# Design review: a minibinder against a phage tail protein

The surface under review belonged to a phage tail protein from Pseudomonadota, possibly a single domain of it. It was mostly helical, mixing small and hydrophobic side chains with polar and charged ones, and it included a basic loop near the N-terminus.

Target sequence: MTPPGTKLHRPIVRGEHTITHLQLREPSAGELRGLSLSELLQMQTTALVTLLPRVTEPPITKPEASALSAADLIALGGEVLGFLVPDQVAAMTAQATD

The binder was a 71-residue design with three helices.

Starting sequence: ESVVERLIRQMERVAAIGPHSELARGALRNFRDAMRELLEEAEQGEETEEERRDKRMLRRAYREIERLLAS

Predicted starting complex, target first:
Amino acid sequence: MTPPGTKLHRPIVRGEHTITHLQLREPSAGELRGLSLSELLQMQTTALVTLLPRVTEPPITKPEASALSAADLIALGGEVLGFLVPDQVAAMTAQATD
Amino acid sequence: ESVVERLIRQMERVAAIGPHSELARGALRNFRDAMRELLEEAEQGEETEEERRDKRMLRRAYREIERLLAS
Repeated sequence: MTPPGTKLHRPIVRGEHTITHLQLREPSAGELRGLSLSELLQMQTTALVTLLPRVTEPPITKPEASALSAADLIALGGEVLGFLVPDQVAAMTAQATD
Repeated sequence: ESVVERLIRQMERVAAIGPHSELARGALRNFRDAMRELLEEAEQGEETEEERRDKRMLRRAYREIERLLAS
């Protein structure tokens, strides 16, 4: 059974199909090719639009990634941050709010 | 969890890393821009109770981001 993934604020329409959820997976080194880790950590639009086609399930195209609402793009970028900055960062975050 | 709630949770995670670092501030500006777009869409949309709650949360989060960026 596959988890449903991230729900999109504006679903992607492909003719008769509608993609309502995208599941992200951890990028490989090849999937990060041509991308700055700094740009991804800042969630820059061009970096995210380039990466998402490589790591989404179902895979989306670059035009589809470019057409995402800003909310969806940034929410998916937050999921990418979780892969690039592991649980150690989450623990530091919990301490910082103390 | 709605898109709005997810965005706010992720924004808080970034802010807790260190809102004065250039990396975190870059991400916060992107959160600000995304929340602005959502608020603009909400001004044009039908207002259900869920949409009103989301707008309140978005406005609060938007002000918090601006406060953090101004500090």

All structures, and all gains, losses and ties in affinity, were computed rather than measured. A script chose the changes, and each mutant was compared with its parent, the best design up to that point. The starting design could not be placed reliably on the target.

## The binder's first two helices

In the model, L7Y with N30L made the binder less sticky toward the target. The changes put a bulky aromatic ring on helix 1 and replaced an amide with a hydrocarbon on helix 2. Neither parent nor mutant had a dependable binding position, so contacts could not explain the loss. Both changes were dropped.

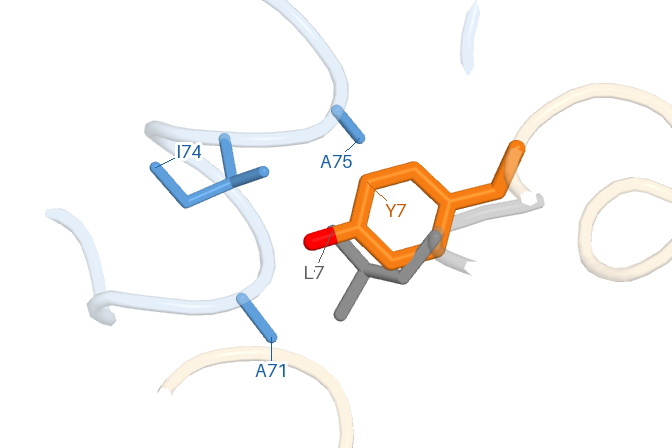
L7Y near target Ala71, Ile74 and Ala75, with the old side chain in gray, the new one in orange and the target's residues in blue. In every panel, a dashed line is a polar contact in that particular model; the text goes by what most predictions agree on, which may be fewer bonds.

I17V with L38G was predicted to reduce affinity relative to the parent, and was discarded. The placement remained uncertain. Valine trimmed a side chain on helix 1, while glycine removed one from helix 2 and may have loosened that helix, but this mutant did not separate their effects.

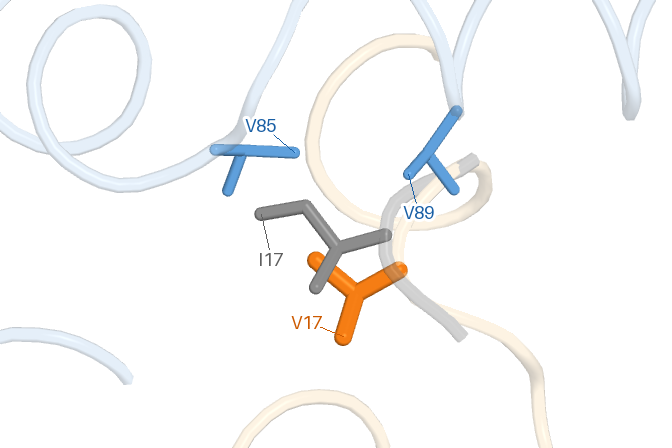
I17V near target Val85 and Val89, with the old binder laid onto the new pose.

R13T was an affinity-neutral change in the computed complex. Exchanging a long, positive side chain on helix 1 for a short, polar one left the binding position unresolved, and the parent was retained.

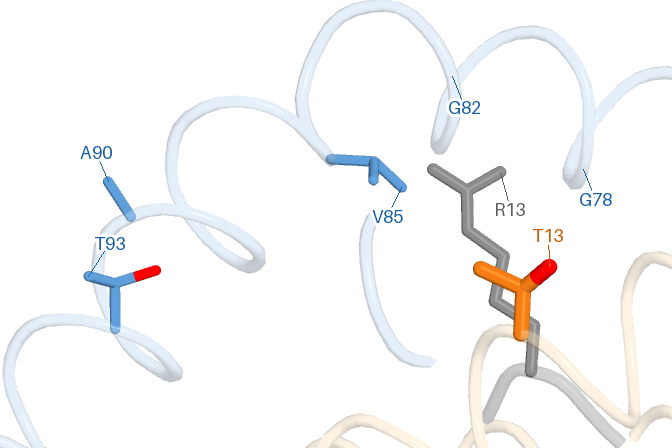
R13T with target Gly78, Gly82, Val85, Ala90 and Thr93.

R6K with A27G left the modelled binder less sticky, and neither change was kept. There were again no trustworthy contacts to compare. Lysine preserved the charge on helix 1 but offered fewer hydrogen-bonding groups, and glycine may have made helix 2 less stable.

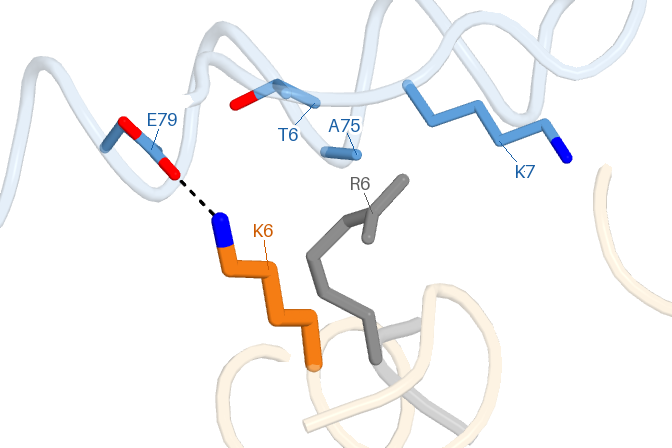
R6K with target Thr6, Lys7, Ala75 and Glu79.

L23I with N30Q was predicted to enhance affinity greatly, and this mutant became the parent. The binder now had a defined position, with both new helix 2 residues at the interface. Ile23 lay against target Leu41 and Gln42, and Gln30 against target Met43 and Ile74. Isoleucine's branching may have fitted better, and glutamine's extra methylene may have supplied reach, though neither was tested alone.

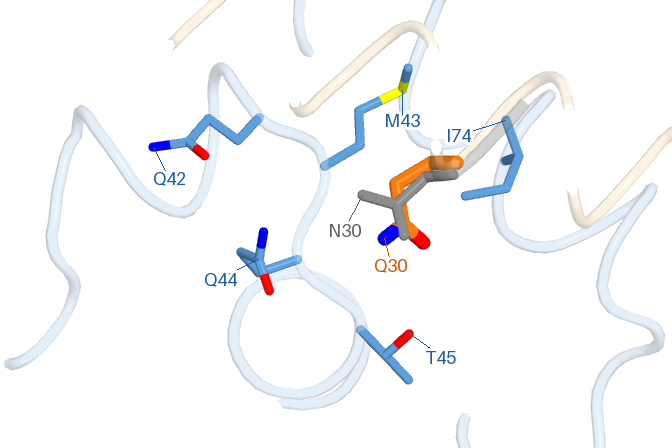
N30Q with target Gln42, Met43, Gln44, Thr45 and Ile74.

## Charged positions in and around the interface

The E12R and M57R pair was affinity-enhancing in the prediction and was carried forward. Neither position, on helices 1 and 3 respectively, kept up contact with the target before or after. The gain therefore had no direct contact explanation, although a more positive net charge or altered interactions within the binder could have contributed.

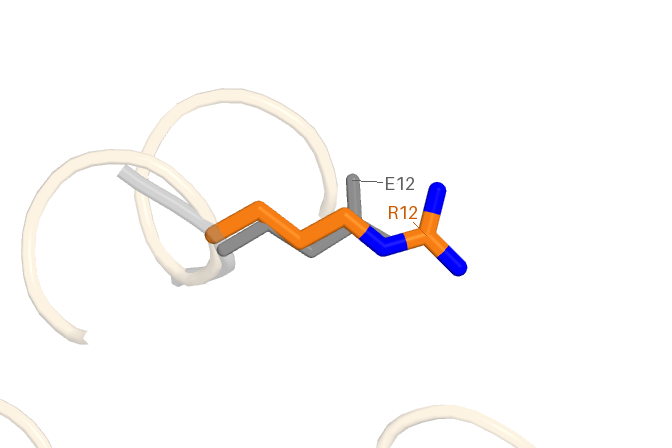
E12R, with no target residue close enough to be drawn.

E41Y rendered the binder far less sticky in the model and was rejected. In the parent, Glu41 on helix 2 touched and hydrogen-bonded to target His9 and formed a salt bridge with target Arg10. With tyrosine there, the binder could no longer be placed reliably. The basic loop probably favored a carboxylate, which a large neutral ring could not imitate.

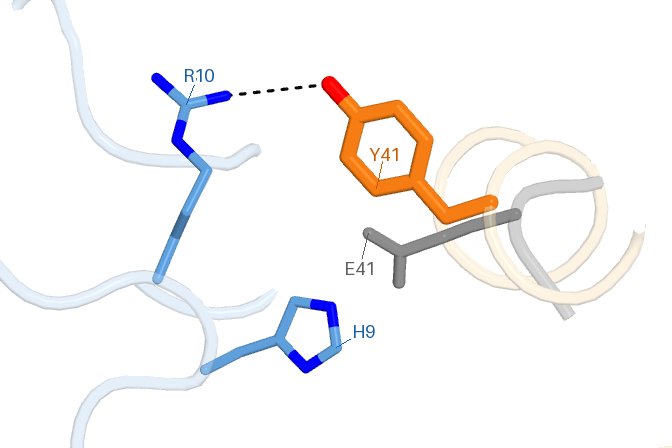
E41Y beside target His9 and Arg10.

Compared with the parent, R13A was expected to preserve affinity, and it was not adopted. Binder Arg13 had made a hydrogen bond to the backbone of target Val85 and a salt bridge with Asp87, whereas alanine only grazed target Val89 and Thr93. Those polar contacts were apparently worth little, perhaps because they competed with water and restrained a flexible side chain.

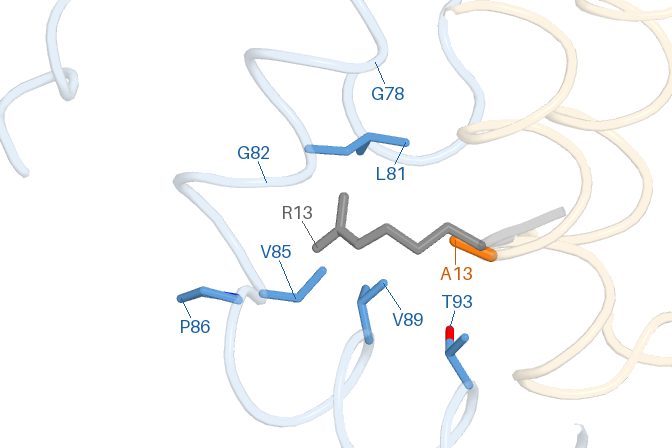
R13A among target Leu81, Gly82, Val85, Pro86, Val89 and Thr93.

## The surface around target Gln42, Met43 and Ile74

E1T with F31Y gave an affinity-enhancing mutant in the computed complex, and it became the parent. The binder's first residue made no lasting target contact in either form. On helix 2, Tyr31 rested against target Met43 and Ile74 just as Phe31 had. An aromatic ring suited those hydrophobic partners, but the unchanged contacts did not account for the gain.

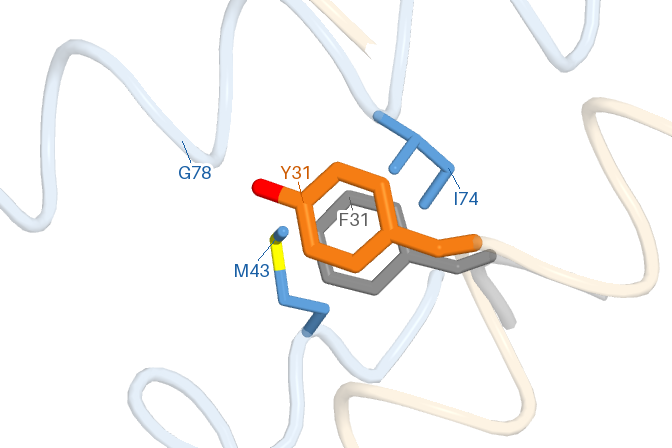
F31Y with target Met43, Ile74 and Gly78.

G26A with D33V made the modelled binder stickier, and both changes were kept. Gly26 had only brushed target Gln42, while Ala26 packed against it. Val33 lightly touched target Ala70, where Asp33 had lacked a steady partner. Binder Gln30 gained a hydrogen bond to the target Met43 backbone, and binder Glu37 settled against target Ser69 and Ala70, although binder Ala34 lost its contact with Ala70. The added methyl at position 26 may have filled a gap and steadied helix 2, but its share of the gain was unknown.

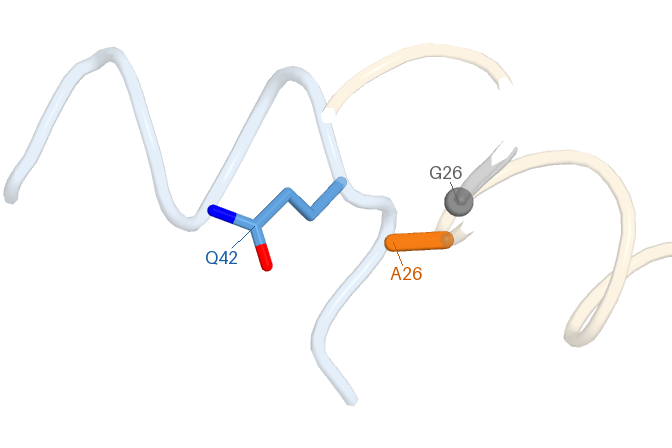
G26A beside target Gln42.

Q10I with I23V was predicted to reduce affinity sharply, and the parent stayed. Binder Gln10 had lain against target Ala75 and Gly78 and hydrogen-bonded to the Ala75 backbone, while binder Ile23 had covered target Leu41 and Gln42. The mutant had no credible binding position. Isoleucine's side chain could not supply that hydrogen bond and valine offered less packing surface, so either change could have been responsible.

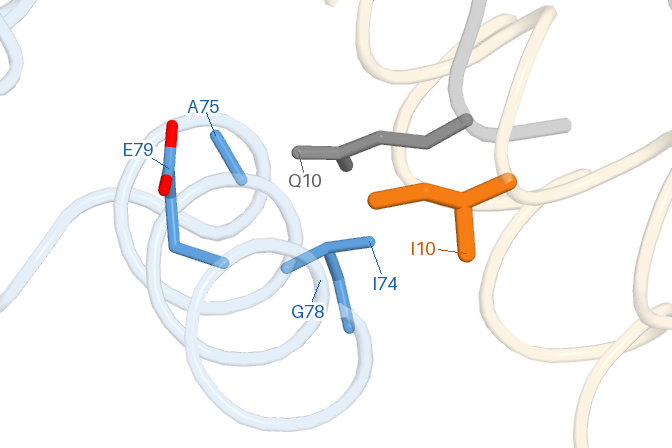
Q10I with target Ile74, Ala75, Gly78 and Glu79.

The reversion Y31F was computed to be an affinity-reducing change, so tyrosine remained. Both rings contacted target Met43 and Ile74, but the salt bridge between binder Arg6 and target Glu79 disappeared in the mutant. This single change isolated a benefit from the tyrosine hydroxyl, possibly an indirect one through the way the helices sat on the target.

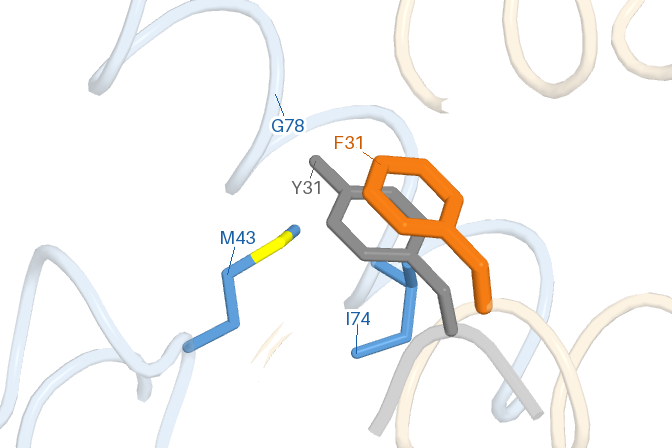
Y31F with target Met43, Ile74 and Gly78.

## The target's Ser69 to Ala71 segment and basic loop

In the prediction, E37V with L38R made the binder much less sticky, and the pair was dropped. Binder Glu37 had contacted target Ser69 and Ala70 and hydrogen-bonded to the backbone of Ala70 and Ala71. Those residues began a helix, where free backbone NH groups typically welcome a carboxylate. Binder Leu38 had rested on target His9 and Ala71. The mutant's position was uncertain, plausibly because valine could not cap the helix, because arginine brought positive charge toward the basic loop, or both.

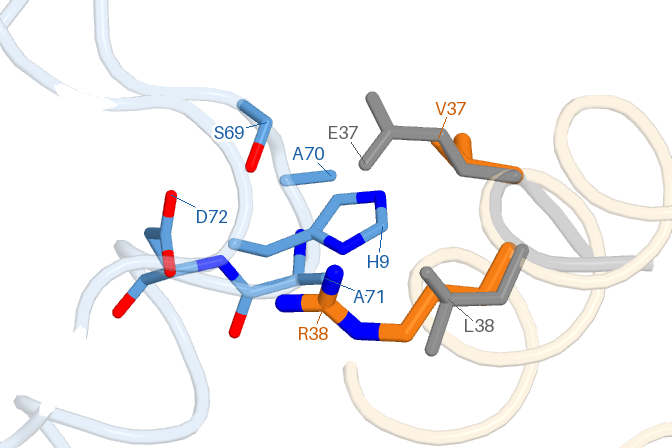
E37V and L38R near target His9, Ser69, Ala70, Ala71 and Asp72, with the mutant laid onto the earlier design's pose.

Q10H with E41P was expected to lower affinity far below the parent's, and was rejected. Binder His10 kept the contact with target Gly78 but traded glutamine's packing and hydrogen bond at Ala75 for packing and a hydrogen bond at Glu79. Binder Pro41 lost the links to target His9 and Arg10 and may have distorted helix 2. Binder Leu7 and Tyr31 also came away from target Ala71 and Met43, respectively. The new hydrogen bond evidently could not offset the combined losses.

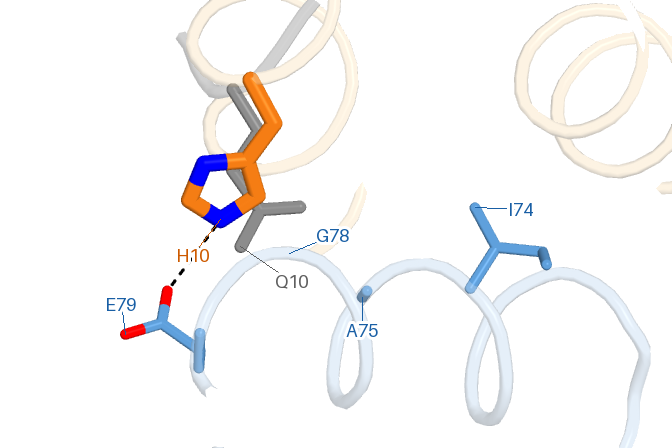
Q10H with target Ile74, Ala75, Gly78 and Glu79.

E41D was an affinity-neutral change in the model, and glutamate was retained. Aspartate kept the hydrogen bond to target His9 and the salt bridge with Arg10, and also packed against His9. Binder Val3 lost its own His9 contact, while binder Ile17, Ile23 and Glu37 gained interactions with target Val89, Gln95 and Ser69, respectively. Taken with E41Y, this suggested that negative charge mattered more here than exact length.

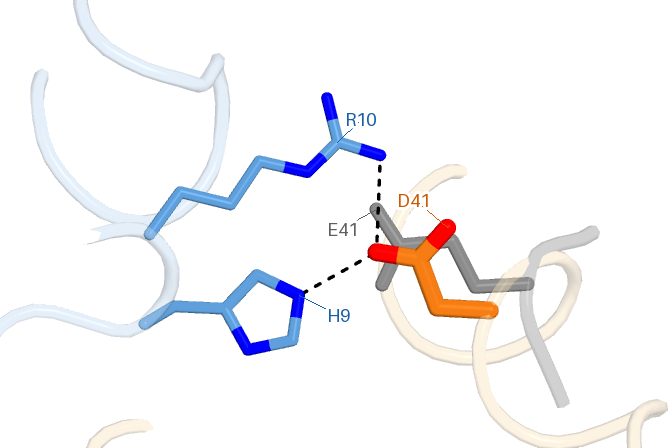
E41D beside target His9 and Arg10.

R13K with A34P left the binder far less sticky by computation, and was discarded. Lys13 lost the faint contacts that arginine had made with target Gly82, Val85 and Pro86. Pro34 touched target Ala70 and Ala71 as well as alanine's partner, Ile74. However, binder Arg6 lost its salt bridge to target Glu79, and binder Gln30 and Glu37 lost packing on target Ile74 and Ser69, respectively. Since position 13 had tolerated other changes, a proline in the middle of helix 2 was the likelier, though unproven, cause.

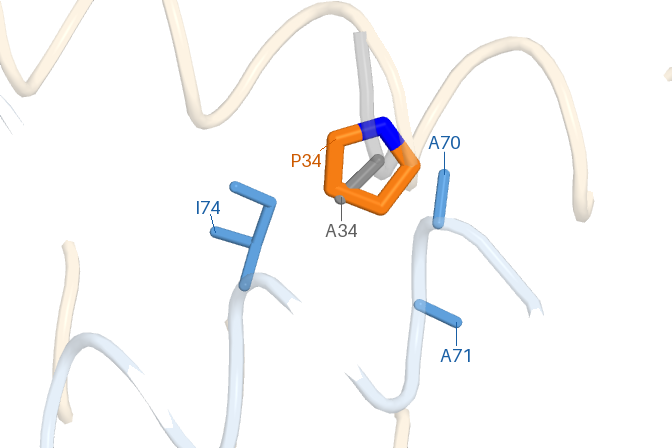
A34P with target Ala70, Ala71 and Ile74.

## The target's C-terminal helix and the face opposite binder helix 2

I17V, this time alone, was predicted to enhance affinity over the parent and was carried forward. Binder Ile17 had contacted target Ala90, whereas Val17 lay against Val89 and Met92. Binder Val14 and Ile23 also gained contact with target Met92, and Ile23 reached target Gln95. The smaller side chain seemed to let a hydrophobic cluster close around the methionine. The earlier loss with I17V may therefore have reflected L38G or the different parent.

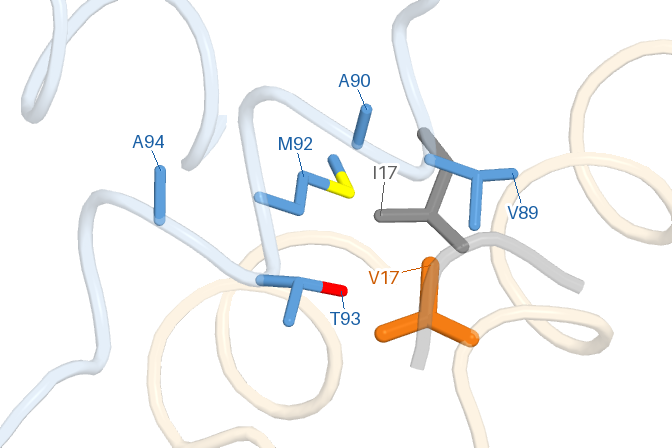
I17V with target Val89, Ala90, Met92, Thr93 and Ala94.

The A27T and E37F pair was strongly affinity-reducing in the computed complex and was not kept. In the parent, Ala27 sat against target Gln42, and Glu37 hydrogen-bonded to the backbone of target Ala70 and Ala71. The mutant could not be positioned with confidence. Threonine may have crowded a close contact, and phenylalanine had no side-chain acceptor for those bonds.

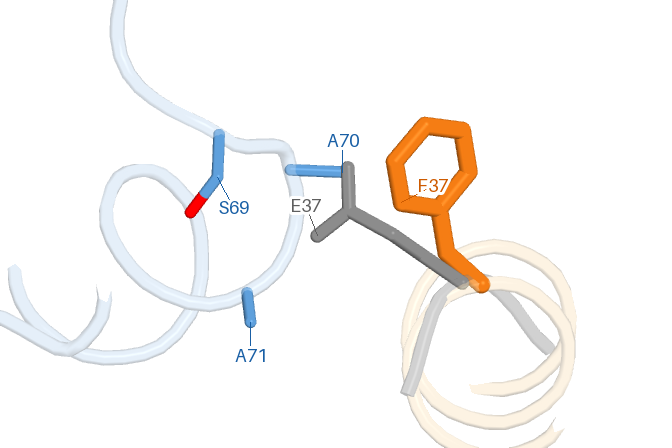
E37F near target Ser69, Ala70 and Ala71, with the mutant laid onto the earlier design's pose.

A26S rendered the modelled binder less sticky, so alanine stayed. Serine kept the packing on target Gln42 and added hydrogen bonds to its backbone and to target Gln44. However, binder Val14 and Ile23 lost contact with target Met92, and binder Val17 with target Val89. The new polar bonds may have shifted the binder at the expense of more valuable hydrophobic packing.

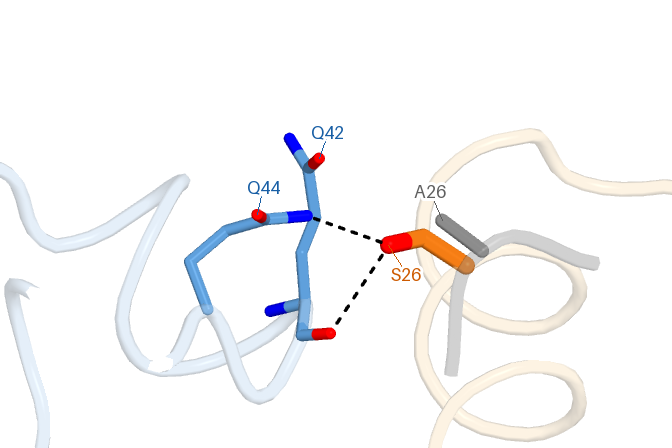
A26S beside target Gln42 and Gln44.

## The interface as a whole

The best design carried E1T, E12R, I17V, L23I, G26A, N30Q, F31Y, D33V and M57R. It was predicted to bind far better than the starting design, and its interface was modelled with confidence.

Final sequence: TSVVERLIRQMRRVAAVGPHSEIARAALRQYRVAMRELLEEAEQGEETEEERRDKRRLRRAYREIERLLAS

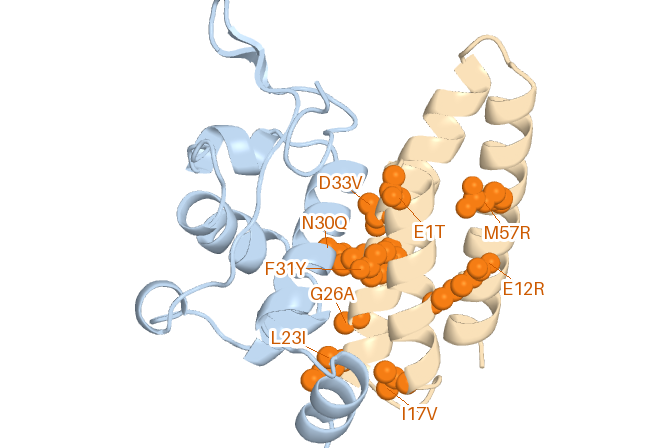
The whole final complex, with the target in pale blue, the binder in pale orange and the side chains that differ from the start as orange spheres.

The predictions favored compact hydrophobic side chains at binder positions 14, 17 and 23, gathered around target Met92, with Ile23 also reaching target Leu41 and Gln42. Alanines at binder positions 26 and 27 fitted against that glutamine. Binder Leu7, Gln30, Tyr31 and Ala34 surrounded target Ile74, and tyrosine was preferred to phenylalanine at position 31. Binder Val3 and Leu38 covered target His9 and Ala71.

The favored polar contacts often used the target's backbone: binder Gln10 bonded to Ala75, Gln30 to Met43, and Glu37 to Ala70 and Ala71, although these binder positions were only ever changed alongside another. Single changes supported an acid of either length at binder position 41, facing target His9 and Arg10. Binder Arg6 paired with target Glu79, while position 13 tolerated small neutral residues.

The predictions weighed against mutants that put glycine or proline into helix 2, removed its interface acids, or gained hydrogen bonds while giving up the packing around target Met92.